Interviewer: The target is an antitoxin Xre/MbcA/ParS-like toxin-binding domain-containing protein from Micrococcaceae: MSMISVGQAYRETSRMDIHTVARELNEALGPTLVAVLAGVRDRKLPGKWAKPDGVSPRHESERRLKTAHRVWRSLSQSTDAHIARSWFISLNPLLDETAPVEALNAGMDRAVLEAAAAYLADAHDI

The starting binder is a nanobody, numbered sequentially along its chain: QVQLVETGGGLVQAGGSLRLSCAASGRTFSIIFMAWFRQAPGTEREFVALIFRGGVELYADSVKGRFVISRDNDKNMAYLQMNSLKSEDTAIYYCGALKAGFILSDDLEPSVAYWGQGTQVTVSS

Structure prediction before any mutation:
């Protein structure tokens, strides 16, 4: 099984339509966490985003969704989906002891990407 | 493990306010978020609000703008300030907590690892 870097996951996510990104995130994390990480208060929006001809997220939510998707793709191909999902909700020392979904909610996309890259670097060394 | 104890329920007139408290004890360092759920007679328990350790909040549509969740990490407390109460808010309110490493699902209730015993809130007209 090949490992995928955060940079390679970025290129793959950039080619995907946003509705597919939302659908995959909903399947991976559930719509409630997707609403949190996307910075929206309406728990129903992620389901609407996931429909092929549905509502598109606003620019700031789209950015957060794409960041989360890059991280998800990188983590889920380096470890099993359960562990990758757990990473998003676990307190992270590189994120000032907050969960990655909270950091994305705060707009800290670069910090989340750096935390994911650090995690993947440690996993690669084994 | 983690024990949760709710206080602050009671009888209040419509339009009034109550503040619920949830005290967590035990191995509380593992708690990712604390949440409030409620259950009215003849209904399923429903999500009300949650708050992450870092302060990110989420609310059910039915309580947005009226309820405010907060937490004090040093005291291991979560609070639910309930304003502009309506008769529909009458329910048993439960505090719940999710610990690190649990998988979240579409329905947050199955992901809650620890529950309190509940506190009754009754809103009279």
């Amino acid at each position: 099984m090949s490992m995928i870097s955060v940079g390679q996951a970025y290129r793959e996510t950039s080619r995907m339509d946003i509705h597919t990104v939302a659908r995959e995130l909903n399947e991976a994390l559930g719509p409630t966490l997707v609403a949190v990480l996307a910075g929206v208060r309406d728990r129903k929006l992620p389901g609407k985003w996931a429909k092929p001809d549905g509502v598109s997220p606003r620019h700031e939510s789209e950015r957060r969704l794409k960041t989360a998707h890059r991280v998800w793709r990188s983590l889920s191909q380096s470890t099993d989906a359960h562990i990758a999902r757990s990473w998003f909700i676990s307190l992270n020392p590189l994120l000032d002891e907050t969960a990655p979904v909270e950091a994305l909610n705060a707009g800290m996309d670069r910090a989340v990407l750096e935390a994911a890259a650090a995690y993947l670097a440690d996993a690669h060394d084994i | 493990q983690v024990q949760l104890v709710e206080t602050g329920g009671g009888l209040v007139q419509a339009g009034g306010s109550l503040r619920l408290s949830c005290a967590a004890s035990g191995r509380t360092f593992s708690i990712i978020f604390m949440a409030w759920f409620r259950q009215a007679p003849g209904t399923e328990r429903e999500f009300v609000a949650l708050i992450f350790r870092g302060g990110v909040e989420l609310y059910a549509d039915s309580v947005k703008g009226r309820f405010v969740i907060s937490r004090d990490n040093d005291k291991n407390m979560a609070y639910l300030q309930m304003n502009s109460l309506k008769s529909e808010d009458t329910a048993i309110y439960y505090c719940g907590a999710l610990k690190a490493g649990f998988i979240l699902s579409d329905d947050l209730e199955p992901s809650v690892a620890y529950w309190g015993q509940g506190t009754q809130v009754t809103v009279s007209s």

How does it sit?

Designer: In CDR2, F52 rests on target V36, V101 and E102, the G54 backbone hydrogen-bonds to that glutamate, and L58 lies against target R41 and R43. In CDR3, L104 covers target L33 and I89, while D106 and L108 meet target P31 and T32. These structures and all binding effects, however plausible, are predictions rather than measurements.

Interviewer: Is binding gained or reduced with G54K+L58E+L98F+F102W?

Designer: Greatly reduced, by prediction. Glutamate at 58 looks suited to target R41 and R43, but it replaces a leucine that leans on both. No reliable pose emerges, and the four mutations can't be judged separately.

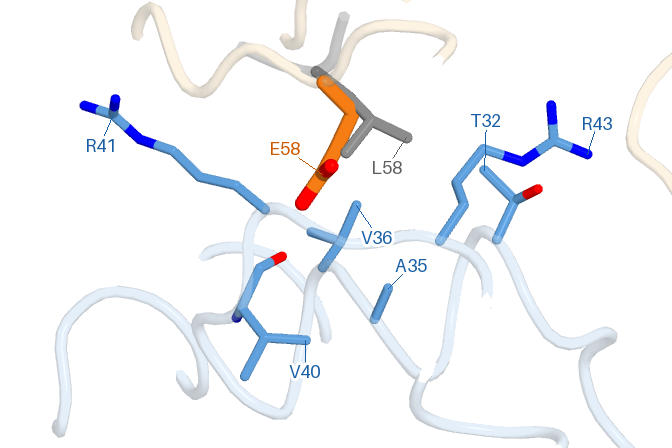
L58E near target V36, R41 and R43, with the old side chain gray, the new one orange and target residues blue. Throughout, dashed lines are the polar contacts of just the one model drawn; a bond that most other predictions lack is treated as absent in the text.

Interviewer: Which way does F52Y+L104M+D106Y+L108S shift affinity?

Designer: Sharply downward, in the model. All four original residues touch the target, so disturbing CDR2 and CDR3 together may be why the binder finds no convincing position.

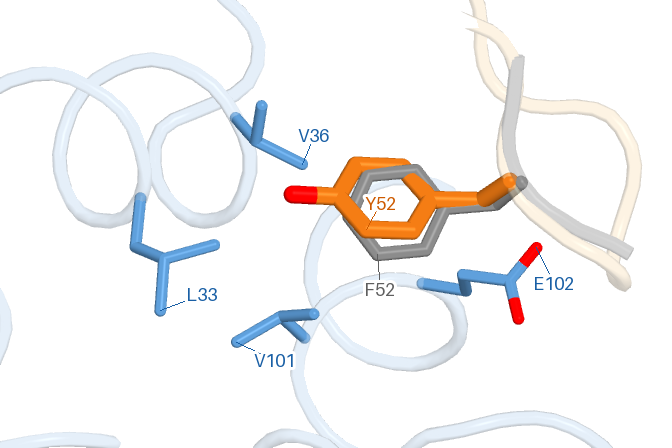
F52Y laid onto the earlier pose, beside target L33, V36, V101 and E102.

Interviewer: Is F52A+G101L worth pursuing?

Designer: No, it is predicted to bind worse, with an uncertain pose. Alanine removes the ring covering target V36 and V101, while leucine adds bulk where glycine skims target S86 and S90. Either could hurt.

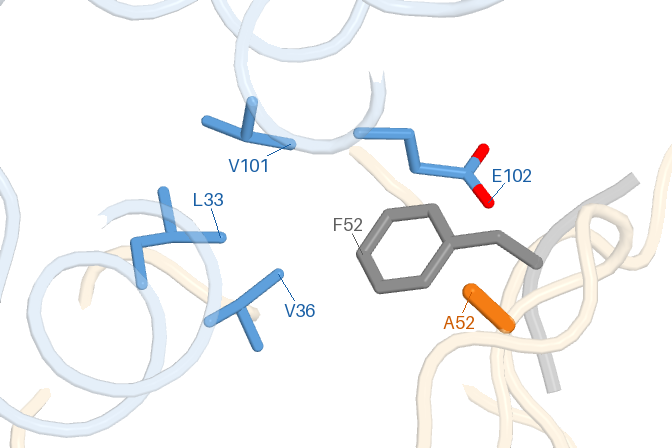
F52A with target L33, V36, V101 and E102.

Interviewer: What does F52R do to binding?

Designer: It severely impairs predicted binding. Arginine could in principle pair with target E102, but no dependable pose forms. This lone mutation suggests that the valine-lined patch prefers a hydrophobic ring to a charge.

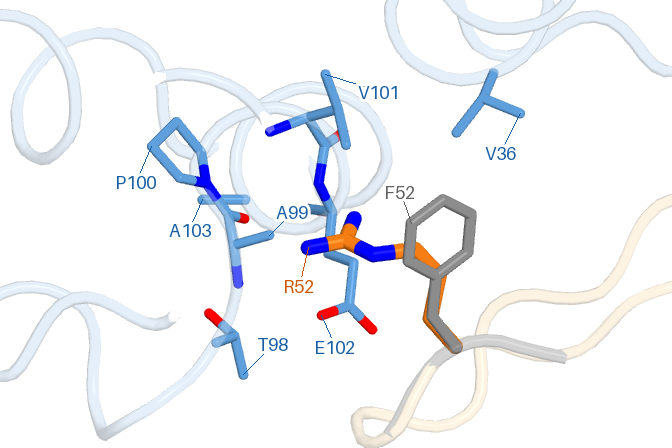
F52R laid onto the earlier pose, near target V36, V101 and E102.

Interviewer: Does F29S+L104M damage binding?

Designer: It doesn't; predicted binding improves, and this becomes the template. Binder position 29 has no lasting contact either way. Methionine gives up leucine's hold on target L33 and I89 and only grazes target L29. The binder's G55 backbone gains a hydrogen bond to target E102, which may help, though neither mutation clearly explains it.

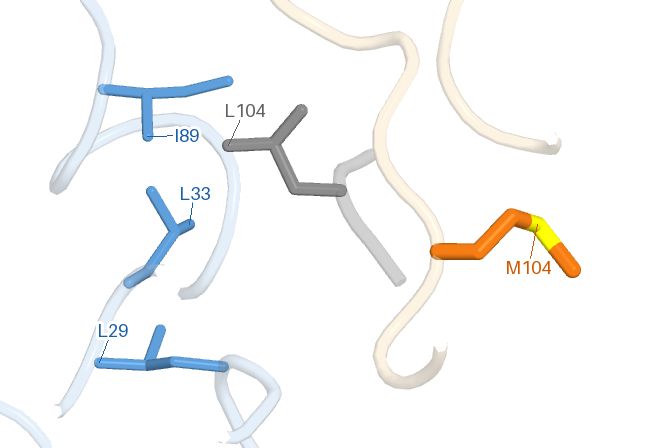
L104M with target L29, L33 and I89.

Interviewer: Is binding gained or reduced with L50T+D107E?

Designer: Reduced, in the prediction. Position 50 loses a faint touch on target T32, and glutamate keeps aspartate's salt bridge to target R43. Binder F52 trades target V101 for L33, which binder M104 also reaches. These contacts offer no clear cause.

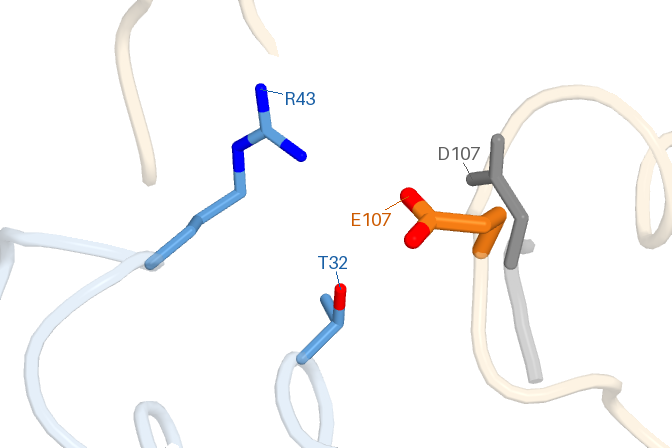
D107E with target T32 and R43.

Interviewer: Predict how F52L+G55L+F102I+D107W shifts affinity.

Designer: Downward; it likely drops steeply, and no trustworthy pose remains. The binder loses its ring at 52, the charge that pairs with target R43, and a flexible glycine bonded to target E102, all plausible costs.

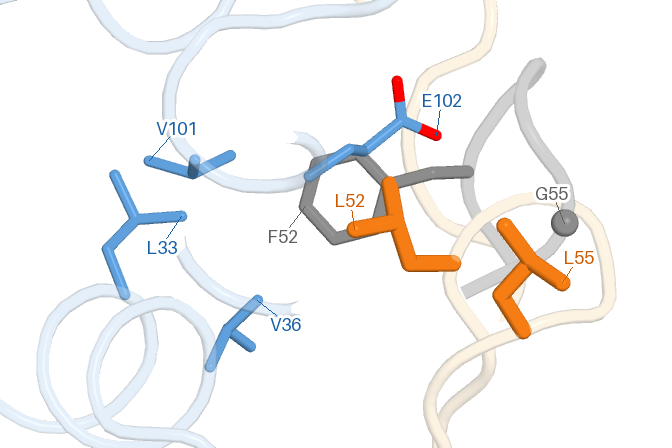
F52L+G55L with target L33, V36, V101 and E102.

Interviewer: Is G54R+M104F worth pursuing?

Designer: Yes, it is expected to bind better and becomes the template. Arginine keeps the backbone bond to target E102 and adds a salt bridge to target D96 and a hydrogen bond to target T98, suiting this acidic stretch. Phenylalanine covers target T32, L33 and I89, which methionine leaves open. The pose shifts too, pairing binder E57 with target R41. Either mutation may drive the gain.

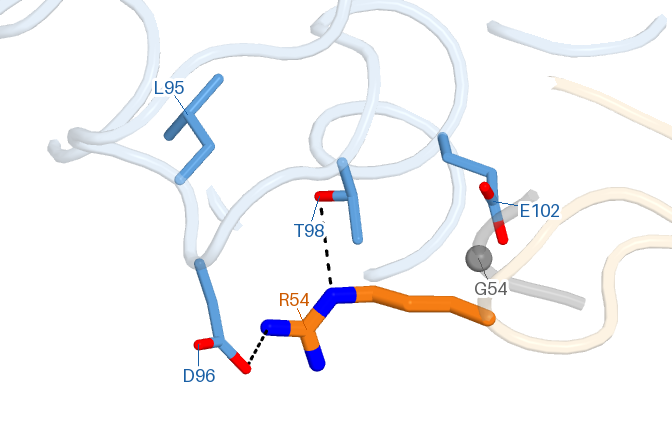
G54R with target L95, D96, T98 and E102.

Interviewer: Explain what S30F does.

Designer: It leaves predicted binding about the same, so the template stays. The ring only brushes target L91, as serine does, and binder E57 loses its salt bridge.

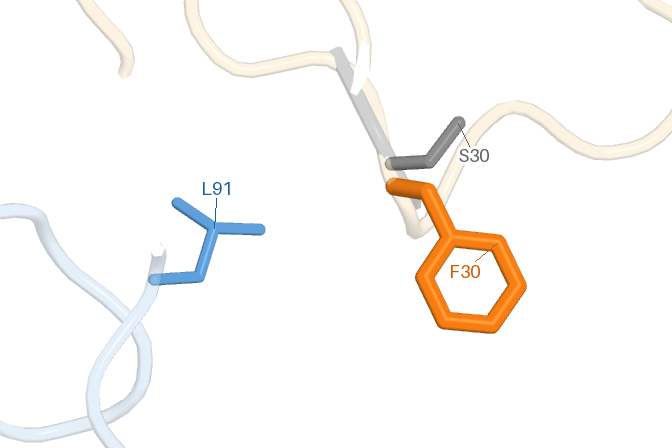
S30F beside target L91.

Interviewer: Does F104I+L108W damage binding?

Designer: It does; modelled binding suffers badly. Isoleucine holds none of the ring's contacts, while tryptophan takes over target T32 and L33. Binder R54 also loses its hydrogen bond to target T98. Bulk at 108 apparently can't compensate.

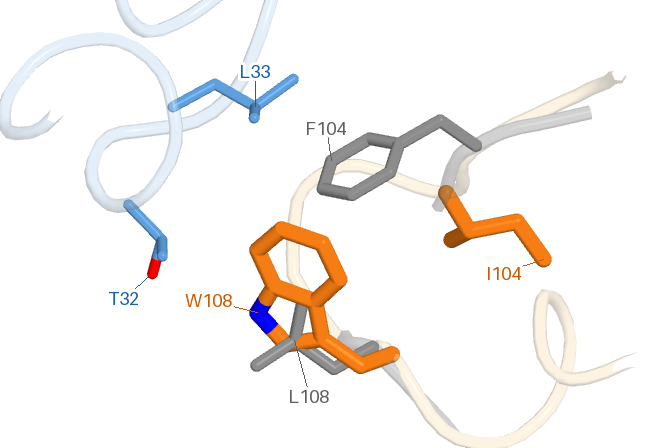
F104I+L108W near target T32 and L33, with the old binder laid onto the new pose.

Interviewer: Is binding gained or reduced with R54Y+F104L?

Designer: Much reduced, as computed. Tyrosine still lies on target T98 and E102 but lacks arginine's salt bridge and side-chain hydrogen bond. Leucine keeps target L33 and I89 but misses T32. Both losses may matter.

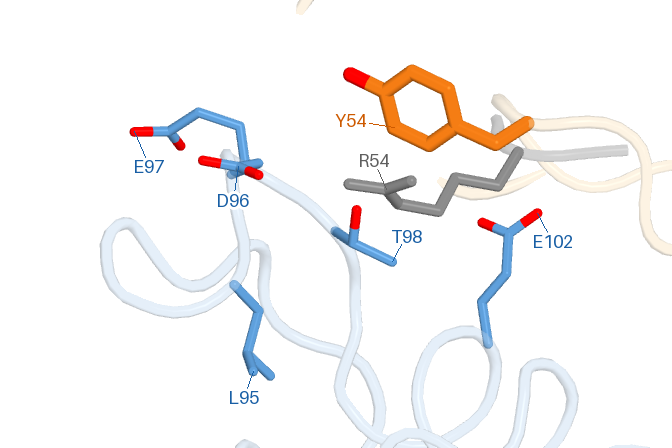
R54Y with target D96, T98 and E102.

Interviewer: Which way does I32L+V56I+E57T+F102A move affinity?

Designer: Upward, by prediction, making this the template. The larger I56 reaches target V36, L32 keeps target I89 but leaves L91, and T57 gives up the bridge to target R41. With alanine at 102, binder A100 settles on target L91 and the G101 backbone bonds to target S86. Perhaps shedding a ring with no steady contact lets CDR3 sit closer, but no mutation is isolated.

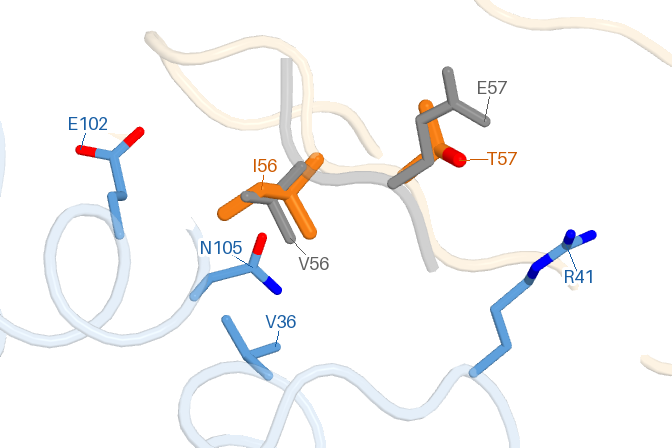
V56I+E57T with target V36, R41, E102 and N105.

Interviewer: Is V112I worth pursuing?

Designer: Not for binding, which is predicted to stay about level. Neither side chain engages the target, and despite some contact changes elsewhere, the template keeps valine.

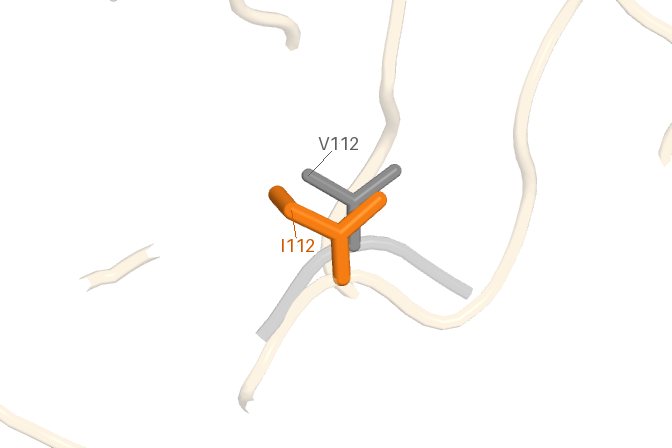
V112I, with no target residue close enough to draw.

Interviewer: What does S29K+G101D+D106E+L108Y do?

Designer: It greatly impairs computed binding. Aspartate at 101 loses glycine's backbone bonds to target S86 and I89, and the longer glutamate at 106 loses the hydrogen bonds to target T32. Tyrosine bonds to that threonine instead, seemingly without making up the loss, and lysine finds no partner.

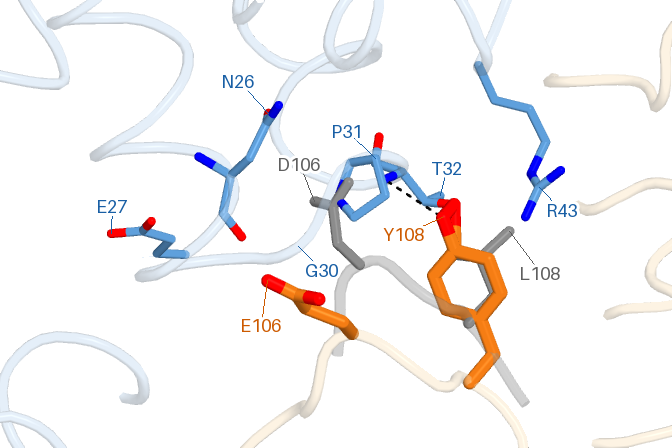
D106E+L108Y near target P31, T32 and R43, with the old binder laid onto the new pose.

Interviewer: Assess whether L98M damages binding.

Designer: It doesn't; predicted binding improves, and the mutation is kept. Methionine just reaches target I89, where leucine has no stable contact. Binder D106 gains a backbone bond to target R43 while sitting less snugly on target T32, so the benefit may come indirectly, through the loop's shape.

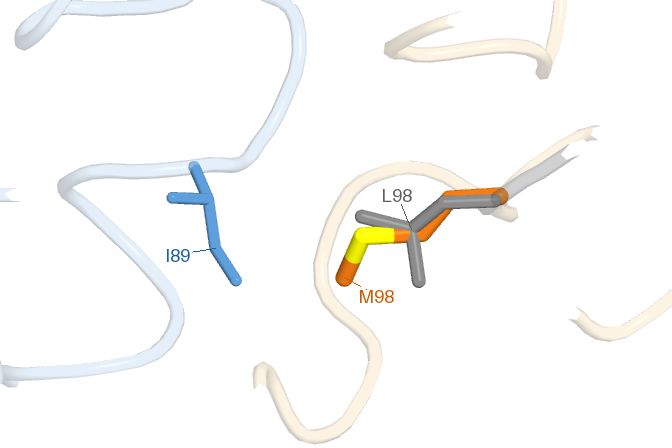
L98M beside target I89.

Interviewer: Is binding gained or reduced with I31Y+G101S?

Designer: Heavily reduced, in the model. Position 31 still only grazes target L91, but serine loses glycine's bonds to target S86 and I89, and binder D106 lets go of target G30 and R43. Even a small side chain at 101 may be too much.

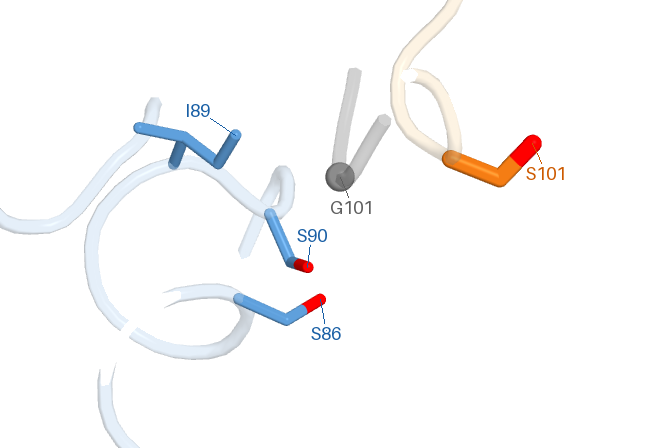
G101S with target S86, I89 and S90.

Interviewer: Which design comes out best?

Designer: The one carrying F29S+I32L+G54R+V56I+E57T+L98M+F102A+L104F, which has a confidently modelled interface and is predicted to bind far better than the start: QVQLVETGGGLVQAGGSLRLSCAASGRTSSILFMAWFRQAPGTEREFVALIFRRGITLYADSVKGRFVISRDNDKNMAYLQMNSLKSEDTAIYYCGAMKAGAIFSDDLEPSVAYWGQGTQVTVSS

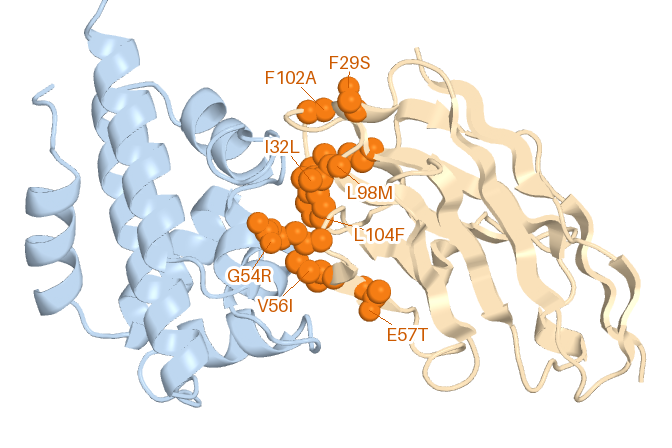
The final complex, with the target pale blue, the binder pale orange and side chains that differ from the start as orange spheres.

Interviewer: What does this target want from a binder?

Designer: The predictions favor hydrophobic contacts bordered by hydrogen bonds. In CDR2, that means phenylalanine at 52 and isoleucine at 56 over target V36, with arginine at 54 against target T98 and E102. Its bridge to target D96 isn't evident in the final design. In CDR3, they favor glycine at 101, whose backbone bonds to target S86 and I89, a ring at 104 over target T32 and L33, a short aspartate at 106 bonding to target T32, and methionine at 98.

They argue most directly against arginine at 52. Other replacements there, side chains at 101 and changes at 106 to 108 also accompany weaker predicted binding, though always alongside other mutations, so those warnings are less certain.